This site poses a problem of mixed chemistry: a binder must cover aromatic and aliphatic side chains on helices and a neighbouring strand while accommodating the arginines and polar groups among them. The target is an IraD/Gp25-like domain-containing protein from Hyphomicrobiales, and the binder is a 75-residue minibinder.

Target sequence: MASAVGTGIDRETGLPLSGWPHVEQSIRVIFTTYFGTRVMRRWFGSLVPALLGENINPSTLLRFFTAIYAGLSFEPRFALTRIQVLSEADELRSGKLRLEIEGQYRPRGHLGDFTTDRTARMILFFGG

Starting binder: SRALMKLMKSFEESKTIEEDIKAFIEFLEALIEEEENPKYKKEYKKKLEKAKKEKDEYEASLMLIDLFNEIKENN

All structures and outcomes here are predicted by a model, and none has been checked by experiment. Each design adds mutations to the incumbent, the best binder so far. Residues belong to the binder unless identified as the target's.

## Design 1

S14 grazes target R63, D20 bonds with target S59 and R63, and I65 rests on target L62 and F65. Is S14->N, D20->R and I65->V an upgrade?

Prediction: No, a large downgrade, with no reliable binding arrangement. R20 would replace a salt bridge with like charges, a plausible cause. The starting binder stays.

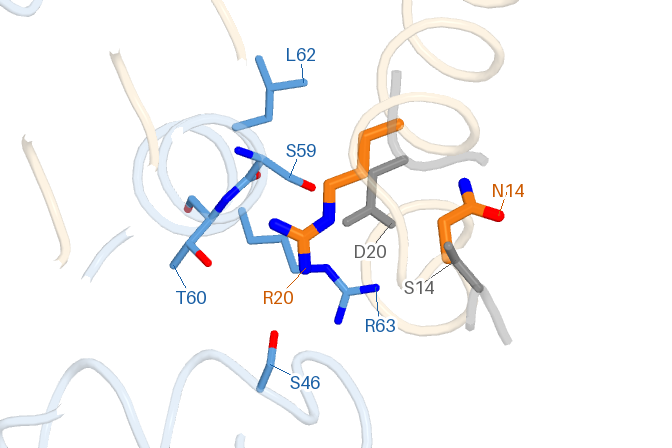
D20->R and S14->N overlaid on the incumbent's pose near target S59 and R63, with old side chains gray, new ones orange and target residues blue. These views use one predicted model apiece and draw its polar contacts as dashes; the description keeps to bonds found in a majority of the models.

## Design 2

L4 covers target Y69 and A70, I17 brushes target S59, and S61 meets target L62. Would L4->K, I17->H and S61->Y make a stronger or weaker candidate?

Prediction: Much weaker, it seems, and the model cannot place it confidently. Lysine may suit the nonpolar patch poorly, or tyrosine may crowd position 61.

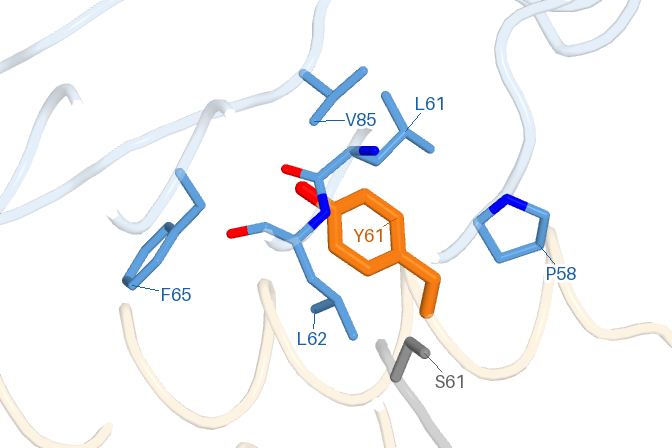
S61->Y beside target L61, L62 and F65.

## Design 3

F11 lies against target L62, R63 and T66, while E12 skims target R42 and W43, and E57 skims target P58. Suppose F11->L, E12->D and E57->R were present. Would the binder be poorer?

Prediction: Yes, far poorer, with no dependable pose. Leucine perhaps cannot fill the space that the phenylalanine ring occupies.

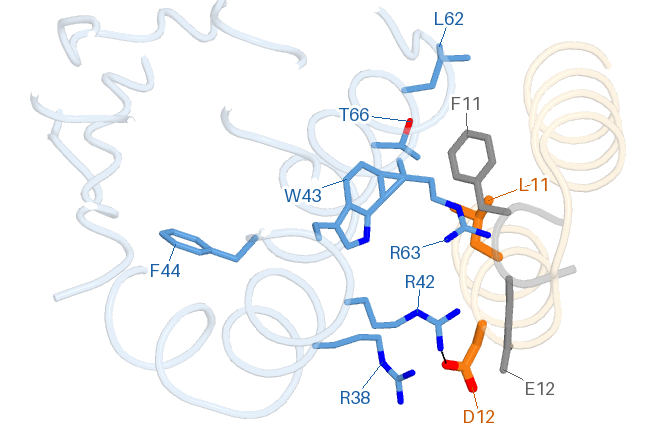
F11->L and E12->D with target W43, L62, R63 and T66.

## Design 4

E12 lightly touches target R42 and W43, D20 pairs with target R63, and K72 leans on target T81. Are E12->D, D20->N and K72->L likely to reinforce the interaction?

Prediction: No, it is likely undermined severely, and its geometry is uncertain. Asparagine has roughly aspartate's shape without its charge, so losing the salt bridge may matter.

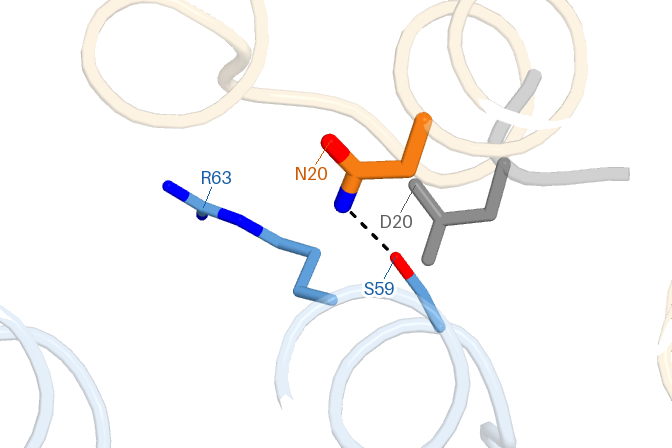
D20->N near target S59 and R63.

## Design 5

M8 contacts target W43 and A70, while the binder's L62 and E70 have no steady partners. Is binding enhanced by M8->I, L62->Y and E70->D?

Prediction: Yes, enhanced, and this becomes the incumbent. I8 meets target W43 and F44, Y62 reaches target L61 and V85, and D70 stays unengaged. Nonpolar packing from helix 1, helix 4 or both probably explains the gain.

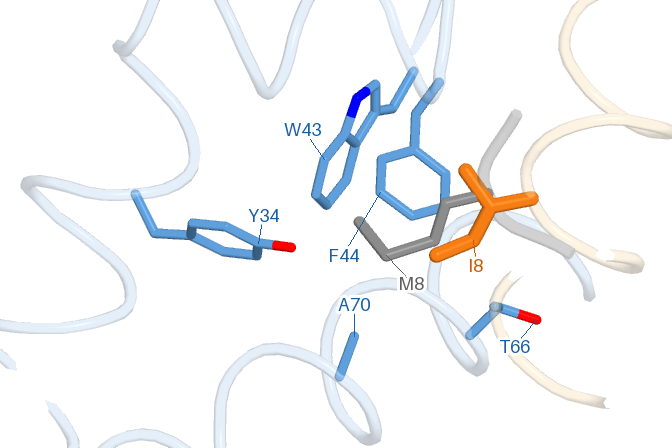
M8->I with target W43, F44 and A70.

## Design 6

E12 now rests on target R42 and W43, F24 covers target L62 and F65, and E73 forms a salt bridge with target R82. Would the E12->D, F24->W and E73->R variant outcompete the incumbent?

Prediction: No, plausibly it would lose heavily. W24 hydrogen-bonds to target T66 and the target L62 backbone, but D12 disengages and R73 sits near target R82. Repulsion and lost packing may outweigh the new bonds.

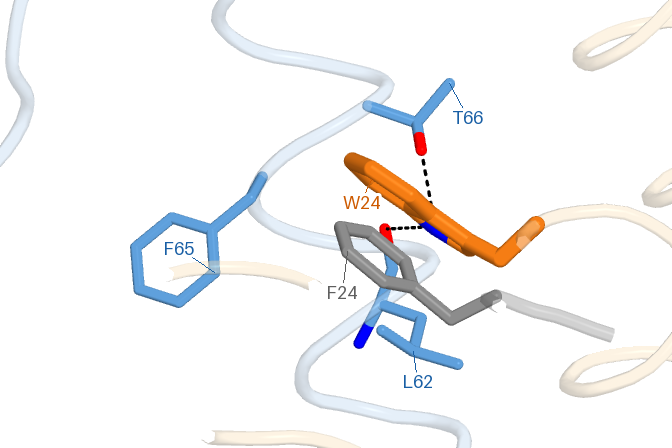
F24->W beside target L62, F65 and T66.

## Design 7

On helix 4, Y62 touches target L61 and V85, D66 grazes target R82, and F68 meets target F65 and Y69. Is Y62->W, D66->E and F68->W an upgrade?

Prediction: No, a downgrade. W62 contacts target L61 and F65, E66 pairs with target R82, and W68 contacts target T66 and Y69. However, I8 loses target W43 and F44, suggesting that the larger rings disturb helix 1's fit.

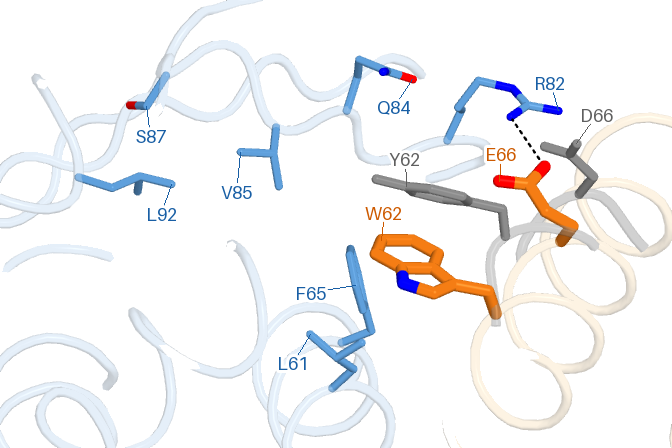
Y62->W and D66->E with target L61, F65 and R82.

## Design 8

Y58 bonds to the target I56 backbone and touches target N57, P58 and L92. I65 meets target L61, L62 and F65, and K72 meets target T81. Would Y58->L, I65->L and K72->L make a stronger or weaker candidate?

Prediction: Stronger, it seems, and all three carry forward. L58 keeps only target P58, L65 retains the same partners, and L72 spans target Y69, L80 and T81. Wider hydrophobic coverage may more than repay the lost hydrogen bond.

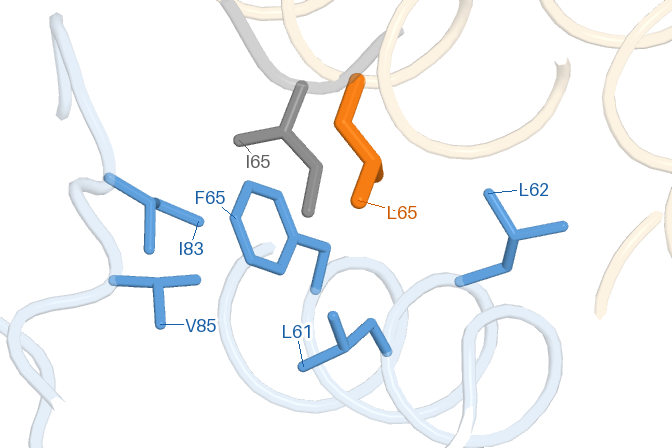
I65->L among target L61, L62 and F65.

## Design 9

M5 has no steady partner, L7 sits against target T66, and E57 brushes target P58. Suppose M5->G, L7->F and E57->D were present. Would the binder be poorer?

Prediction: Yes, much poorer, and no convincing complex emerges. Glycine may loosen helix 1, and phenylalanine may be too bulky at position 7.

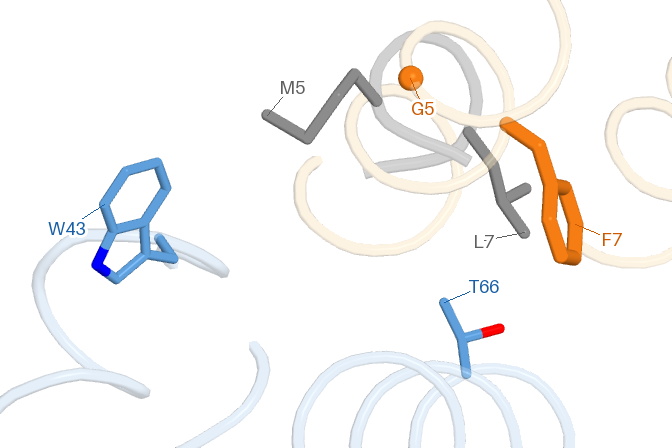
L7->F and M5->G overlaid on the incumbent's pose near target W43 and T66.

## Design 10

I17 and D20 contact target S59, D20 also pairs with target R63, and E57 skims target P58. Are I17->A, D20->A and E57->Y likely to reinforce the interaction?

Prediction: No, it is likely undermined badly, leaving the pose unresolved. The alanines probably strip helix 2 of useful contacts, including its salt bridge.

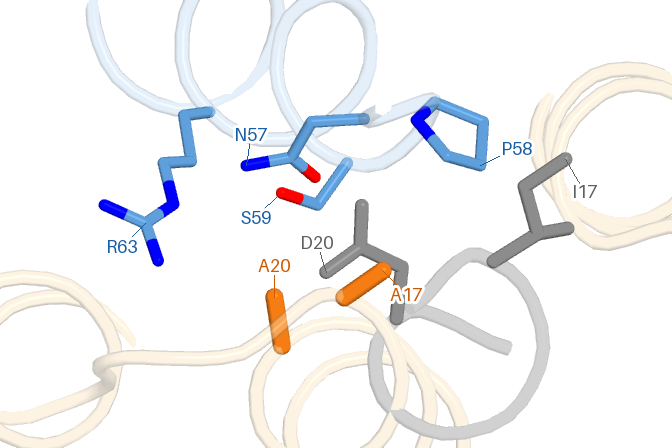
D20->A and I17->A near target S59 and R63.

## Design 11

D20 bonds with target S59 and R63, E57 grazes target P58, and N69 touches target R82 while hydrogen-bonding to the target I83 backbone. Is binding enhanced by D20->P, E57->Q and N69->E?

Prediction: No, greatly diminished, with no trustworthy placement. Proline removes the charge and may distort helix 2, while glutamate lacks asparagine's hydrogen-bond donor.

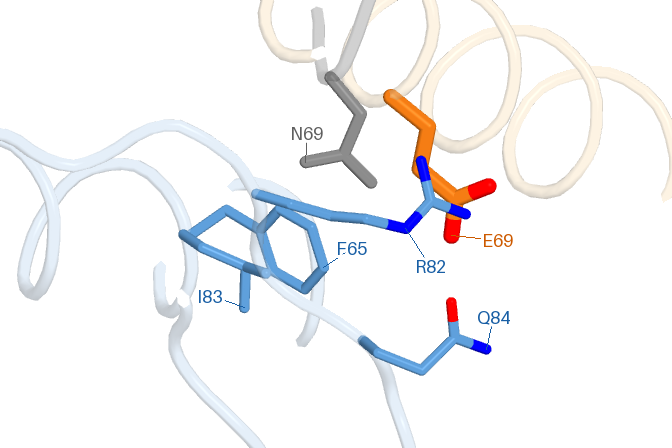
N69->E overlaid on the incumbent's pose near target R82 and I83.

## Design 12

E36, in a loop, and A60 lack steady partners, while S61 touches target P58 and L62. Would the E36->K, A60->I and S61->A variant outcompete the incumbent?

Prediction: Yes, plausibly it would, and it takes over. I60 reaches target L62, A61 settles against target L61 and F65, and K36 remains unengaged. E12 gains a hydrogen bond to the target S46 backbone and S14 one to target R63, though D20 releases target S59. A more nonpolar helix 4 face may seat the binder better.

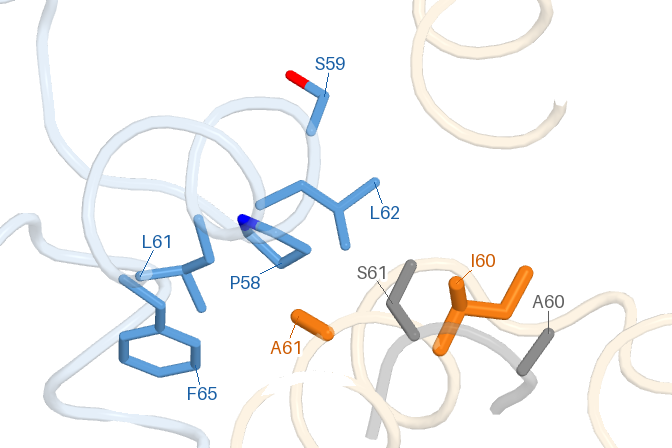
S61->A and A60->I with target L61, L62 and F65.

## Design 13

In the loop after helix 1, K15 brushes target R63 and T16 has no steady partner; E57 now lies on target P58 and S59. Is K15->G, T16->S and E57->P an upgrade?

Prediction: No, a steep downgrade. G15 is unengaged, S16 skims target S59, and P57 skims target P58. The binder shifts, separating I8 from target F44 and E12 from target G45 and S46. A more flexible loop could be responsible.

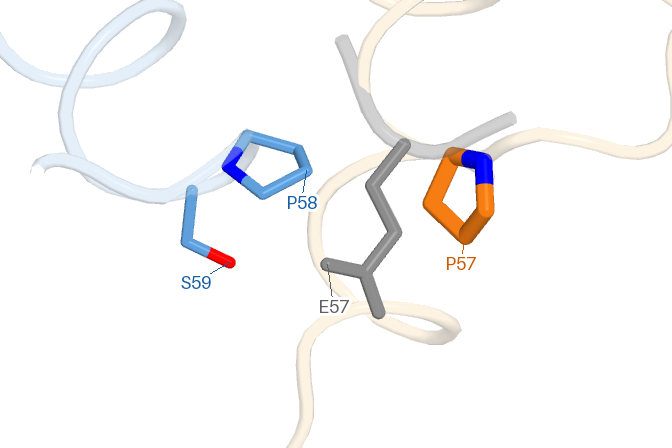
E57->P beside target P58 and S59.

## Design 14

K22 and N37 make no lasting contact, while F68 nestles among target F65, T66 and Y69. Would K22->Q, N37->D and F68->L make a stronger or weaker candidate?

Prediction: Weaker, it seems. None of the new residues holds the target, and a shifted pose costs contacts at I8 and E12. Leucine probably lacks the ring's reach.

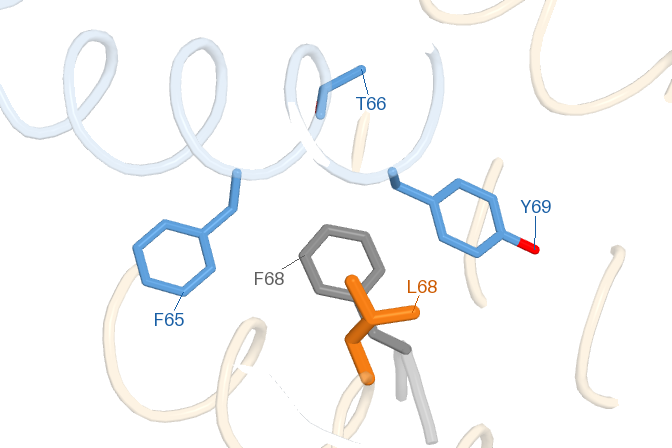
F68->L with target F65, T66 and Y69.

## Design 15

D20 pairs with target R63, A61 meets target L61 and F65, and F68 covers target F65, T66 and Y69. Suppose D20->I, A61->Y and F68->S were present. Would the binder be poorer?

Prediction: Yes, poorer by far, without a credible pose. Lost charge, crowding at position 61 and lost aromatic packing could each contribute.

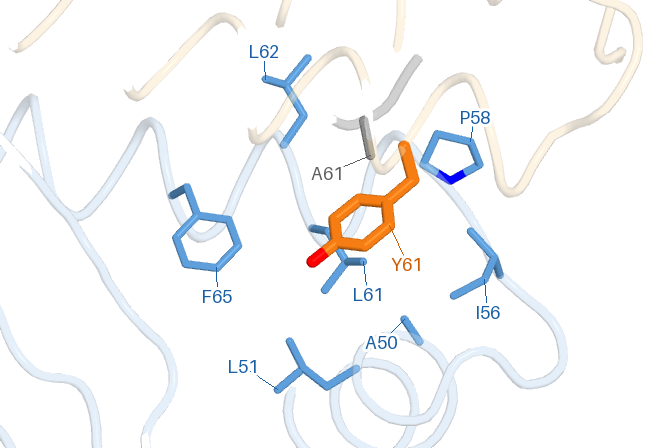
A61->Y among target P58, L61, L62 and F65.

## Design 16

A3 and E26 have no steady partners, and E57 rests on target P58 and S59. Are A3->P, E26->K and E57->P likely to reinforce the interaction?

Prediction: No, it is likely left as is, so the incumbent stays. P3 and K26 remain unengaged, and P57 keeps target P58. Proline appears tolerable at 57, which points toward the loop mutations as the trouble in design 13.

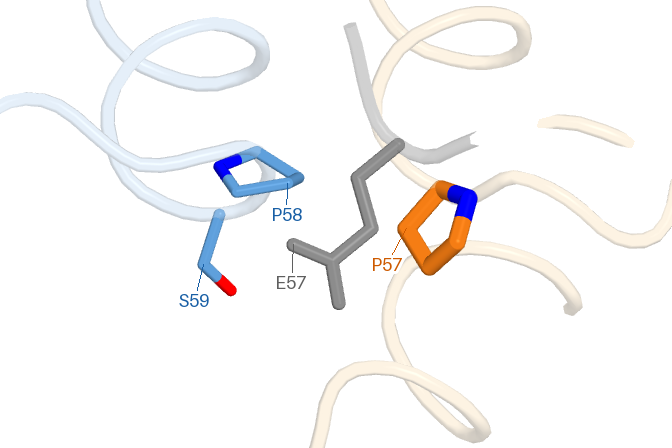
E57->P near target P58 and S59.

## Design 17

M5 grazes target W43, I17 touches target S59, and L65 fits against target F65, I83 and V85. Is binding enhanced by M5->Q, I17->T and L65->F?

Prediction: No, diminished. Q5 disengages, T17 meets target P58 and S59, and the new phenylalanine keeps only target F65 as the pose moves. The ring may fit between the target's helix and strand less well than leucine.

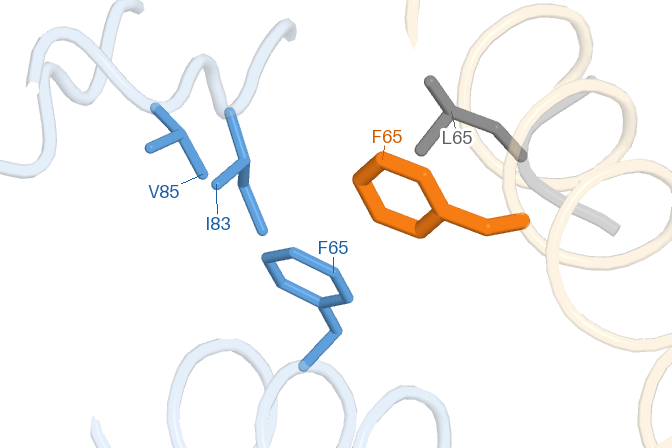
L65->F beside target F65, I83 and V85.

## Design 18

K15 skims target R63, L65 contacts target F65, I83 and V85, and N69 engages target R82 and I83. Would the K15->W, L65->R and N69->Y variant outcompete the incumbent?

Prediction: No, plausibly it would lose by a wide margin. Positions 15 and 69 keep their partners, but R65 retains only target F65 and the binder shifts. Placing a charge in this hydrophobic patch is probably costly.

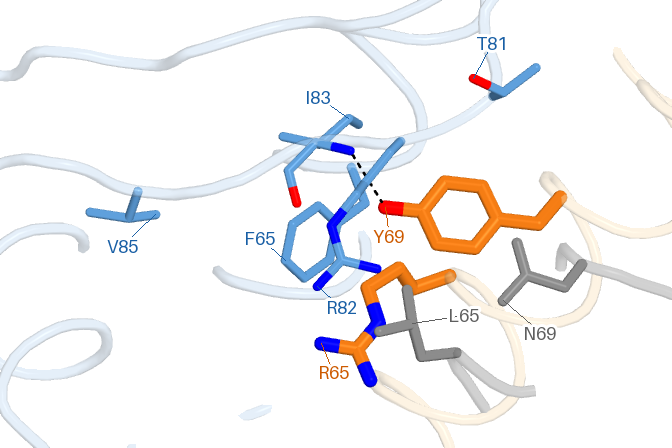
N69->Y and L65->R with target F65, R82, I83 and V85.

## Design 19

M5 brushes target W43, E57 touches target P58 and S59, and F68 lies against target F65, T66 and Y69. Is M5->Q, E57->P and F68->W an upgrade?

Prediction: No, a major downgrade. Q5 disengages, P57 keeps target P58, and W68 retains the old ring's partners, yet the pose moves and I8 and E12 lose contacts. Tryptophan's bulk may displace helix 1, as suspected in design 7, though M5->Q could also contribute.

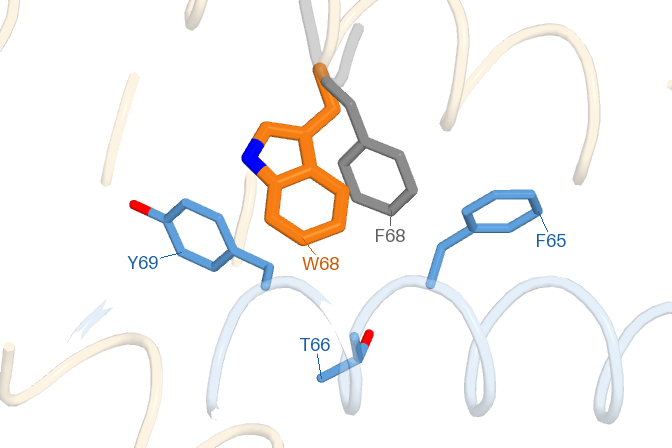
F68->W among target F65, T66 and Y69.

## What the target asks of a binder

Design 12 is the best overall and is predicted to be far better than the start. It carries M8->I, E36->K, Y58->L, A60->I, S61->A, L62->Y, I65->L, E70->D and K72->L.

Final sequence: SRALMKLIKSFEESKTIEEDIKAFIEFLEALIEEEKNPKYKKEYKKKLEKAKKEKDELEIAYMLLDLFNDILENN

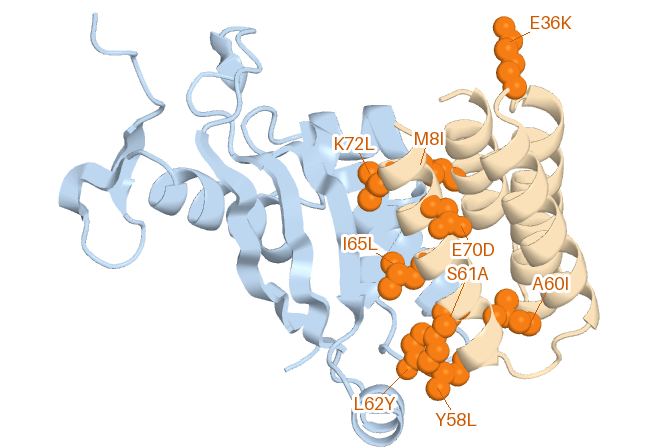
The final complex, with the target pale blue, the binder pale orange and side chains that differ from the start as orange spheres.

Because mutations come in groups, preferences at single positions are inferences. The predictions favor a closely fitted hydrophobic face on helix 4: I60 on target L62, a small A61 against target L61 and F65, Y62 and L65 by target V85, and F68 and L72 around target Y69. On helix 1 they favor nonpolar I8 by target F44 and L47, and aromatic F11 across target L62, R63 and T66.

Around this core, the predictions favor an acidic D20 opposite target R63, since every design replacing it fares far worse. E12 and N69 add modelled hydrogen bonds to the target backbone. The predictions argue against tyrosine at 61, a ring or positive charge at 65, either shrinking or enlarging F68, a positive charge beside target R82, and glycine in helix 1 or the loop that follows it.